The target was an SCP-2 sterol transfer family protein from Microscilla, possibly a single domain of it: MEEKDVTPTQIFDTLAIRFREAKALEHKIDSNLHFTLTDQTKGNYLYTVKVQNGKLEVKTGHHNKPTCTVRTKAQTYVDVNLGKTKPQMAIMLGKIKVSNLPEMFLFAQLFEKFTLDYVK

The starting binder was a nanobody, numbered here sequentially along its chain: QVQLQESGGGLVQPGGSLRLSCAASGSITSLGLMGWYRQTPGNQRELVATIFLVFLMDYADSLKGRFTISRENAENTVYLQMNSLKPEDTAIYYCKYLQASRRGPNYDYWGQGTQVTVSS

Predicted complex (target, then binder):
Amino acid sequence: MEEKDVTPTQIFDTLAIRFREAKALEHKIDSNLHFTLTDQTKGNYLYTVKVQNGKLEVKTGHHNKPTCTVRTKAQTYVDVNLGKTKPQMAIMLGKIKVSNLPEMFLFAQLFEKFTLDYVK
Amino acid sequence: QVQLQESGGGLVQPGGSLRLSCAASGSITSLGLMGWYRQTPGNQRELVATIFLVFLMDYADSLKGRFTISRENAENTVYLQMNSLKPEDTAIYYCKYLQASRRGPNYDYWGQGTQVTVSS
């Protein structure tokens, strides 16, 4: 898998094997994030990622009341996960819109870094 | 409403140091994202550094190792320590505060800027 071929779907499919259950329990995480990742040619990617009681649930579409919303271009999201784009800089520049900054940054710590090794 | 007041600019010789301060007042939370931009005549503002809370810092790649951003939550003041200054660092430096809102759009607040001049 080359970096240029990585999609948001592939990244979301790896969340379960990258999940840090112990950290989620330690911080008593109770989150329901809605992701909207825009793509002019492939259409929008919509995901709900829920973490509660140390359990992870990932679904396509937007489900339940969100505790945080994240909106960005699909390519920007991929670039962040590949380490090509610094998320704090992208947020400050308005490239990523987040409704709950503390929750987003804590949520990001609940997962091992994405690498191409996770996708085969 | 948020007001930002920059200080610490001035004239300095190449190789010298300056410490910029940005004091924030008004409806401030420690949960906002703060940062510094700089601008030369005829150019767009360039994002230099960001800080979230007191420990999540990011920098423009060209400035790493020379500039350090820090934050004093008790005073709602953000600092930019600039070392090993070069003539190309001459610019107006602006503080920005991105206020996250739980129920509405995020708001951007800008300071009036402070001039930094590094003599050639």

All the structures and binding effects that follow came from computation rather than experiment.

The binder with D58→S/L98→D was predicted to fall far short of the starting nanobody, our first reference. D58 in CDR2 had rested against the target's K86, Q88 and M89, and L98 in CDR3 against its M92. The mutant could not be placed with confidence. A carboxylate beside a greasy methionine was a plausible culprit, but shortening residue 58 may have hurt too.

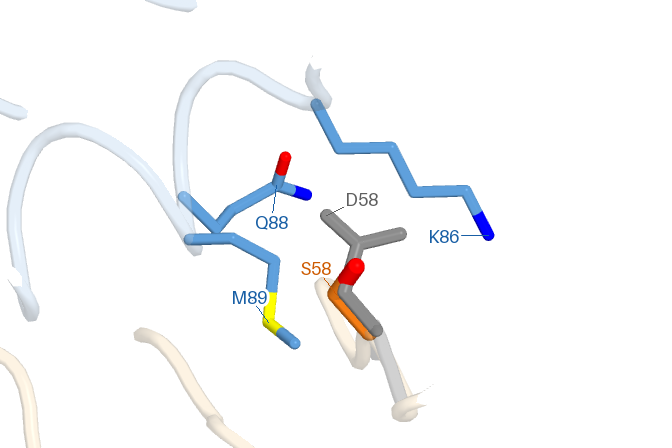
Here is D58→S near K86, Q88 and M89, with the old side chain in gray, the new one in orange and the target's residues in blue. Throughout, dashed lines are the polar contacts of just the one model drawn; the text goes by what most predictions agree on, which may be fewer bonds.

For L98→I, the computed verdict was reduced binding. The leucine had leaned on the target's M92, and with isoleucine no reliable pose emerged. The two are equal in size and both hydrophobic, but isoleucine branches closer to the backbone, which suggested that shape mattered here.

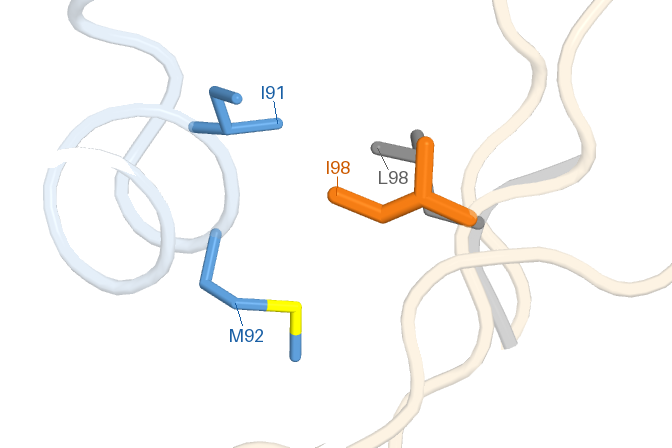
L98→I is shown beside the target's I91 and M92.

With I51→T in CDR2, the modelled interaction was severely undermined, and the binder's position became uncertain. I51 had only grazed the target's Q88, so its contacts did not explain the loss. Perhaps the isoleucine supported the fold that presented its neighbours, T50 and F52, to the target.

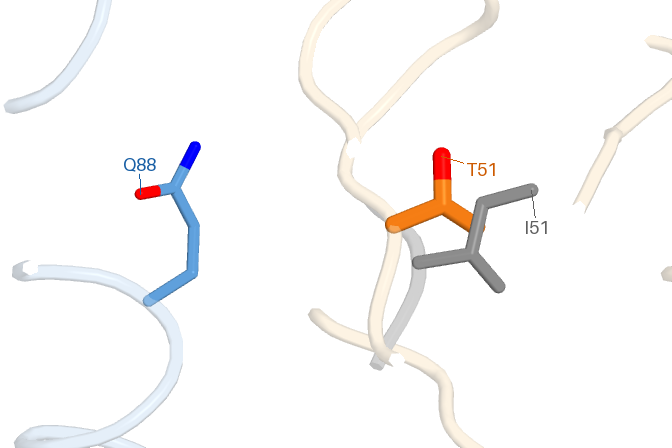
I51→T appears with the target's Q88.

The binder with N106→Y in CDR3 roughly matched the reference in predicted binding. The asparagine had just brushed the target's V98, whereas the tyrosine lay against K97 and V98 and hydrogen-bonded to the V98 backbone. The added contact brought no clear benefit, and the mutation was not kept.

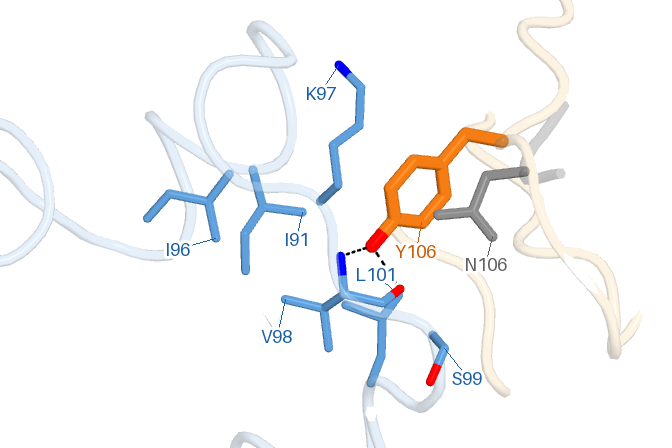
Around N106→Y are the target's I91, I96, K97, V98, S99 and L101.

The verdict on K96→F in CDR3 was a large drop in expected binding. The lysine had both lain against the target's M92 and donated a hydrogen bond to its backbone. A phenyl ring offers hydrophobic surface but no donor, a possible reason why this design found no convincing fit.

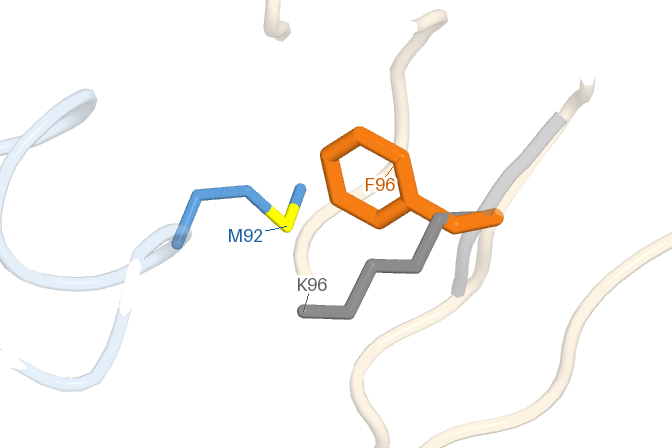
K96→F is shown by the target's M92, with the variant laid onto the earlier design's pose.

Due to L56→P/A100→G, the predicted interaction was weakened, and no trustworthy pose remained. L56 in CDR2 had touched the target's F105 and made a backbone hydrogen bond to its Q88, while A100 in CDR3 had met its L101. Proline constrains the backbone and lacks an amide hydrogen, and glycine gives up a methyl group and loosens a loop. Either could have been responsible.

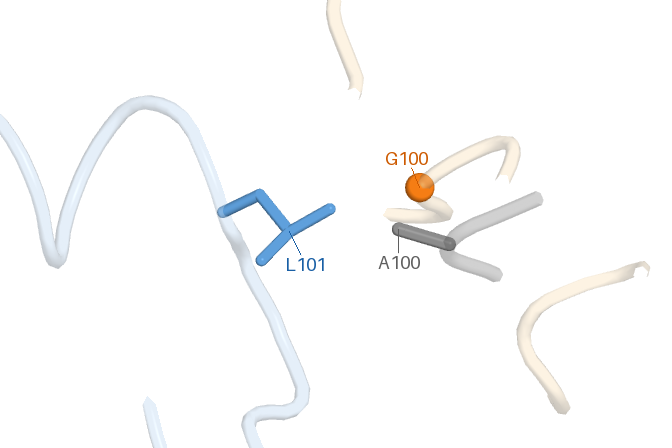
This view shows A100→G and the target's L101.

The binder with L33→D/I51→P underperformed the reference by a wide margin in the predictions, with no clear way to sit on the target. L33 in CDR1 had nestled against the target's I91 and M92, a hydrophobic patch likely to make a charge costly. Proline at 51, where there had been only a glancing contact with the target's Q88, may also have distorted CDR2.

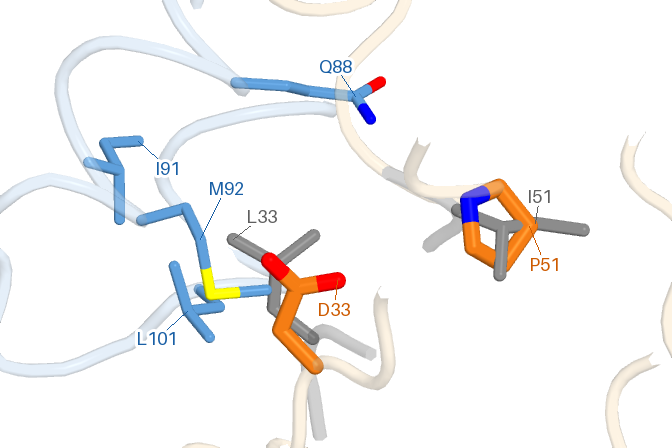
L33→D/I51→P is overlaid on the earlier design's pose, with the target's Q88, I91, M92 and L101.

For T50→L/K96→V, the computed verdict was much poorer binding. T50 in CDR2 had hydrogen-bonded to the target's Q88, K96 had bonded to the backbone of its M92, and both had pressed against that methionine. The new arrangement was unresolved, but neither replacement side chain could have supplied those bonds. The patch seemed to need polar partners as well as hydrophobic ones.

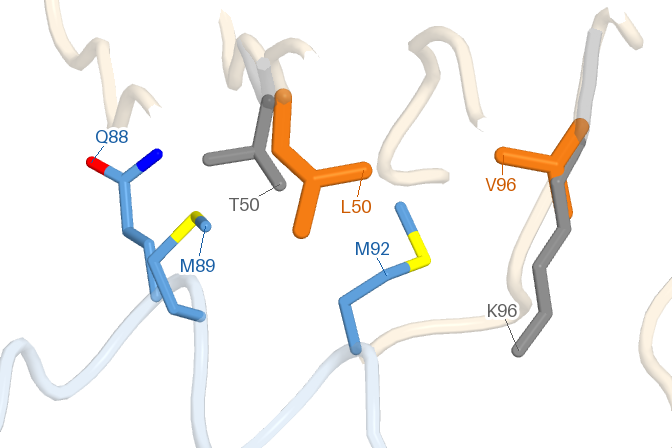
T50→L/K96→V is superimposed on the earlier design's pose, near the target's Q88, M89 and M92.

Due to R102→D in CDR3, the modelled interaction was reinforced, and this design became the reference. Arginine and aspartate alike only skimmed the target's S99. The gain in contact came next door, where the binder's S101 formed a backbone hydrogen bond to the target's K97. The benefit may therefore have been indirect, through the loop's shape or overall charge.

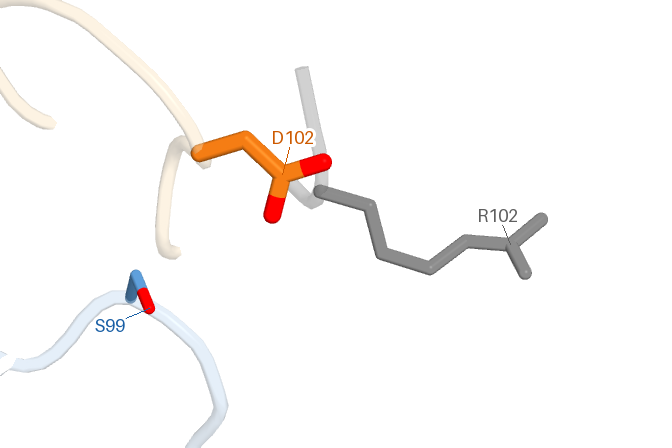
R102→D is drawn with the target's S99.

The binder with T29→D/P105→D was predicted to outbind that new reference and replaced it, carrying R102→D along. Residue 29 in CDR1 had no steady target contact before or after. In CDR3, P105 had scarcely reached the target's K97, but D105 formed a salt bridge with its R71. The binder's G104 also gained a backbone hydrogen bond to R71, while S101 and G104 lost theirs to K97. Pairing an acid with the arginine was an appealing explanation, though neither mutation was tested alone.

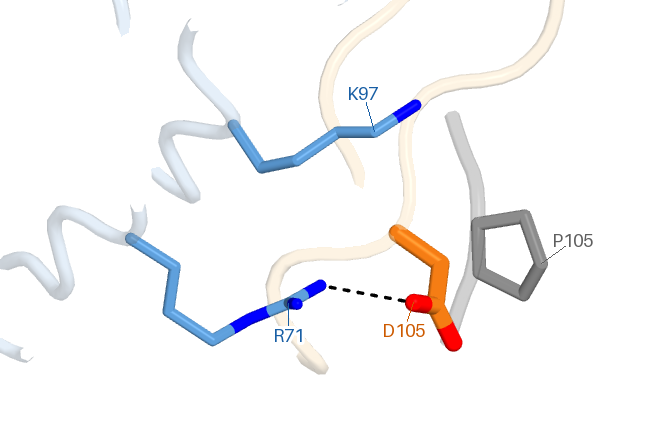
P105→D is seen alongside the target's R71 and K97.

The verdict on F52→R in CDR2 was sharply reduced binding in the model, with no dependable pose. The phenylalanine had sat against the target's L101, P102 and F105, a nonpolar stretch of helix. Arginine probably fared badly because it removed the aromatic ring and brought a charge that those residues could not satisfy.

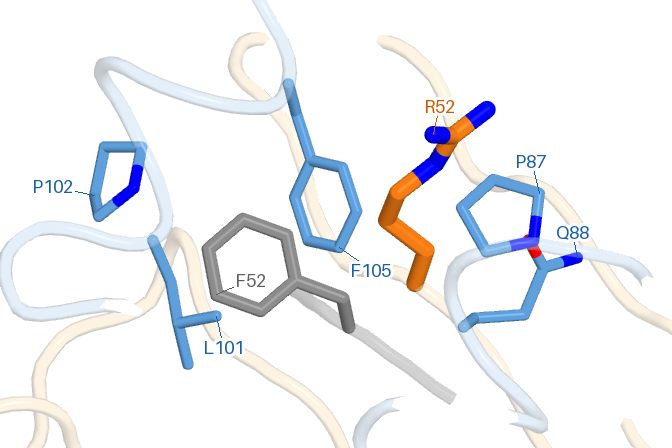
Surrounding F52→R are the target's P87, Q88, L101, P102 and F105.

With T50→A/A100→L, the predicted interaction was badly undermined, and the binder's placement was left in doubt. In the reference, T50 had hydrogen-bonded to the target's Q88 and touched its M89 and M92, while A100 had fitted against its S99 and L101. Alanine at 50 lacked the hydroxyl, and leucine at 100 may have been too bulky, but the two effects could not be separated.

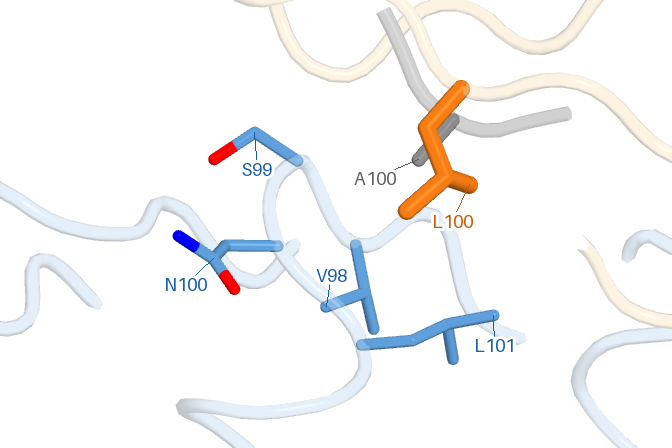
A100→L is shown with the target's V98, S99, N100 and L101.

The binder with D58→Q/G104→D trailed the reference by a long way in computed binding and settled into no credible pose. D58 had lain against the target's K86, Q88 and M89, so glutamine took away a negative charge near a lysine. G104 had bonded through its backbone to the target's R71, and adding a side chain may have disfavored that loop shape. Either or both could have mattered.

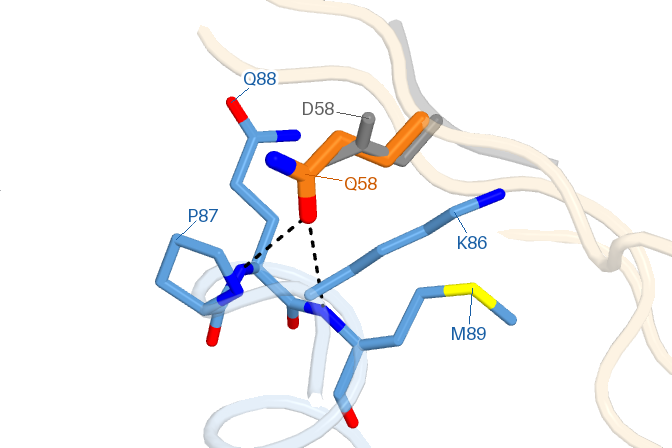
D58→Q appears beside the target's K86, P87, Q88 and M89.

For the reversal D102→R, the verdict was essentially unchanged predicted binding, and the reference kept its aspartate. Residue 102 again only brushed the target's S99. The binder's G104 lost its backbone bond to the target's R71, while T50 gained packing against the target's Q88. The aspartate's earlier advantage apparently depended on context, fading once D29 and D105 were present.

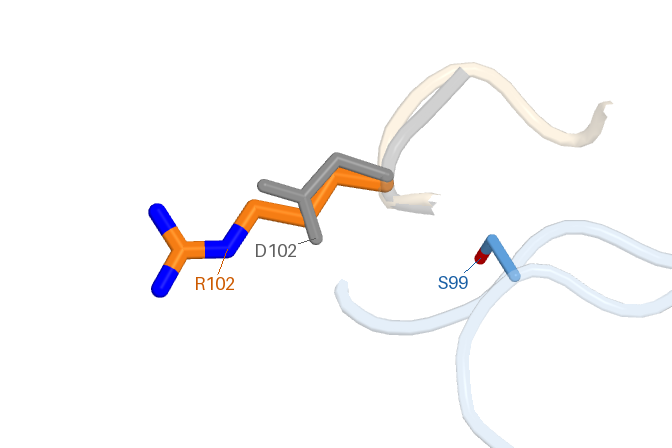
Here is D102→R with the target's S99.

Due to L98→G, the modelled interaction was greatly weakened. By this point the leucine had been touching both I91 and M92 of the target, and without it the binder could not be positioned reliably. Glycine presumably left a gap and made CDR3 more flexible. Together with the isoleucine result, this pointed to a need for both leucine's bulk and its shape.

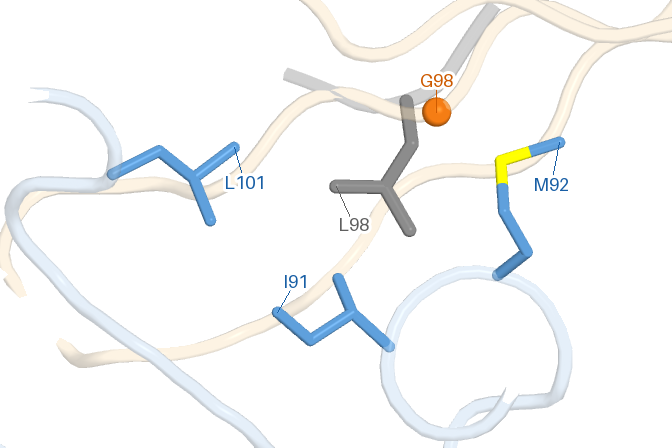
L98→G is viewed with the target's I91, M92 and L101.

The binder with L33→F/G104→Q was expected to bind far less well than the reference, and its pose was uncertain. One mutation enlarged a side chain that had fitted against the target's I91 and M92. The other replaced the glycine whose backbone had bonded to the target's R71. Crowding and loop strain were both possible, and this design alone could not distinguish them.

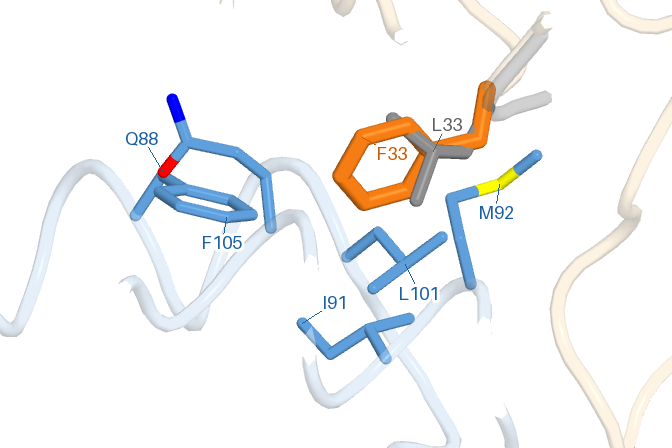
L33→F is drawn among the target's Q88, I91, M92, L101 and F105.

The computed verdict on L33→F alone was also greatly reduced binding, so this mutation sufficed for a large loss. The ring contacted the target's Q88, I91, M92 and L101. However, the binder's T50 and L56 lost their hydrogen bonds to Q88, and its Y37 came away from the target's L93. The larger residue seemed to gain its contacts by displacing others.

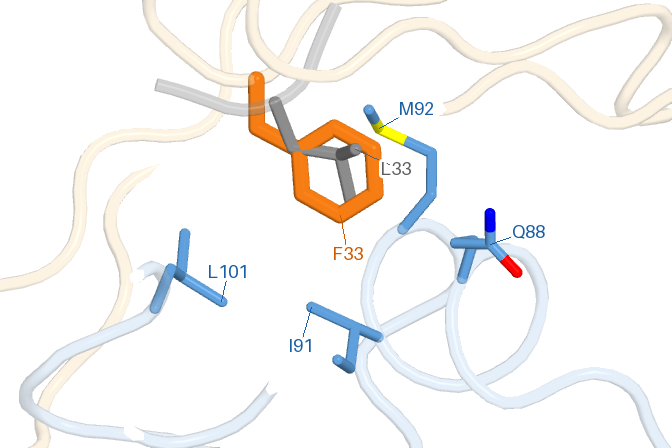
L33→F is shown with the target's Q88, I91, M92 and L101.

With K96→I, the predicted interaction was heavily undermined, leaving no well-defined complex. Like phenylalanine and valine before it, isoleucine could not replace the lysine's hydrogen bond to the backbone of the target's M92. A slender side chain with a donor at its tip appeared to matter more here than hydrophobicity.

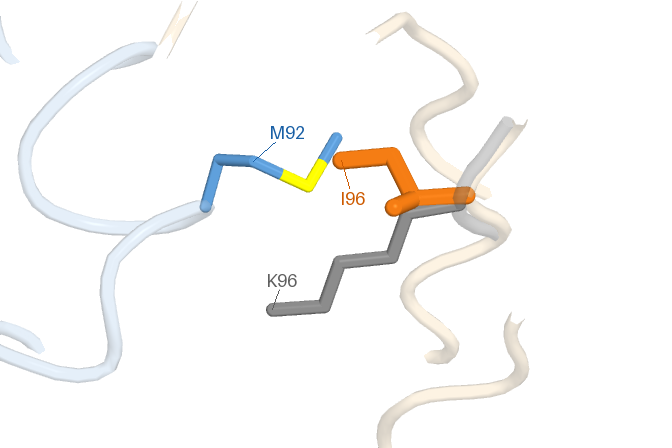
K96→I is shown near the target's M92, with the variant placed on the earlier design's pose.

The best design overall carried T29→D/R102→D/P105→D. It was predicted to bind far better than the starting nanobody, although its modelled interface was only moderately confident.

Its sequence was: QVQLQESGGGLVQPGGSLRLSCAASGSIDSLGLMGWYRQTPGNQRELVATIFLVFLMDYADSLKGRFTISRENAENTVYLQMNSLKPEDTAIYYCKYLQASDRGDNYDYWGQGTQVTVSS

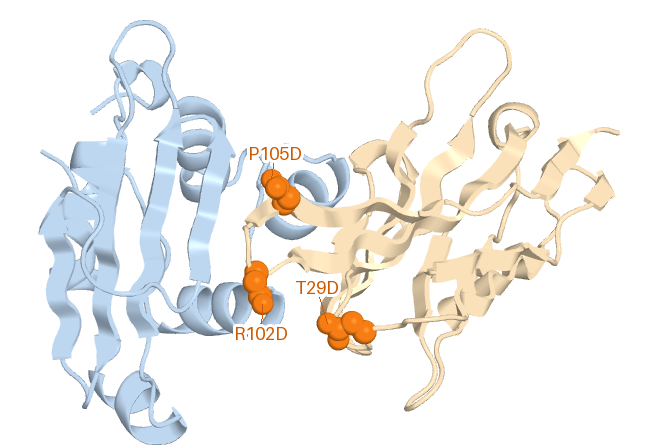
The whole final complex has the target in pale blue, the binder in pale orange and the side chains that differ from the start as orange spheres.

So what did this target want from a binder? The predictions favored a close hydrophobic fit around its helical M89, I91, M92 and L93, with M92 at the center. The binder supplied this through leucines at 33 and 98, joined by the framework's Y37 and L47, which were never varied. A second nonpolar patch, the target's L101, P102 and F105, was covered by the binder's aromatic F52, with L31, L56 and a small A100.

The favored designs also kept polar anchors: lysine at 96 for the backbone of the target's M92, threonine at 50 for its Q88, and aspartates at 58 and 61 near its K86, the untested D61 forming a salt bridge. The predicted gains came from acidic residues outside this core. Among them, D105 paired with the target's R71, helped by the backbone of the binder's G104, while position 102 ultimately accepted either charge.

The predictions argued against putting charges onto the hydrophobic patches, enlarging the binder's L33, reshaping or removing the side chain of L98, and trading K96 for a hydrophobic residue. They also favored keeping I51, even though it hardly met the target.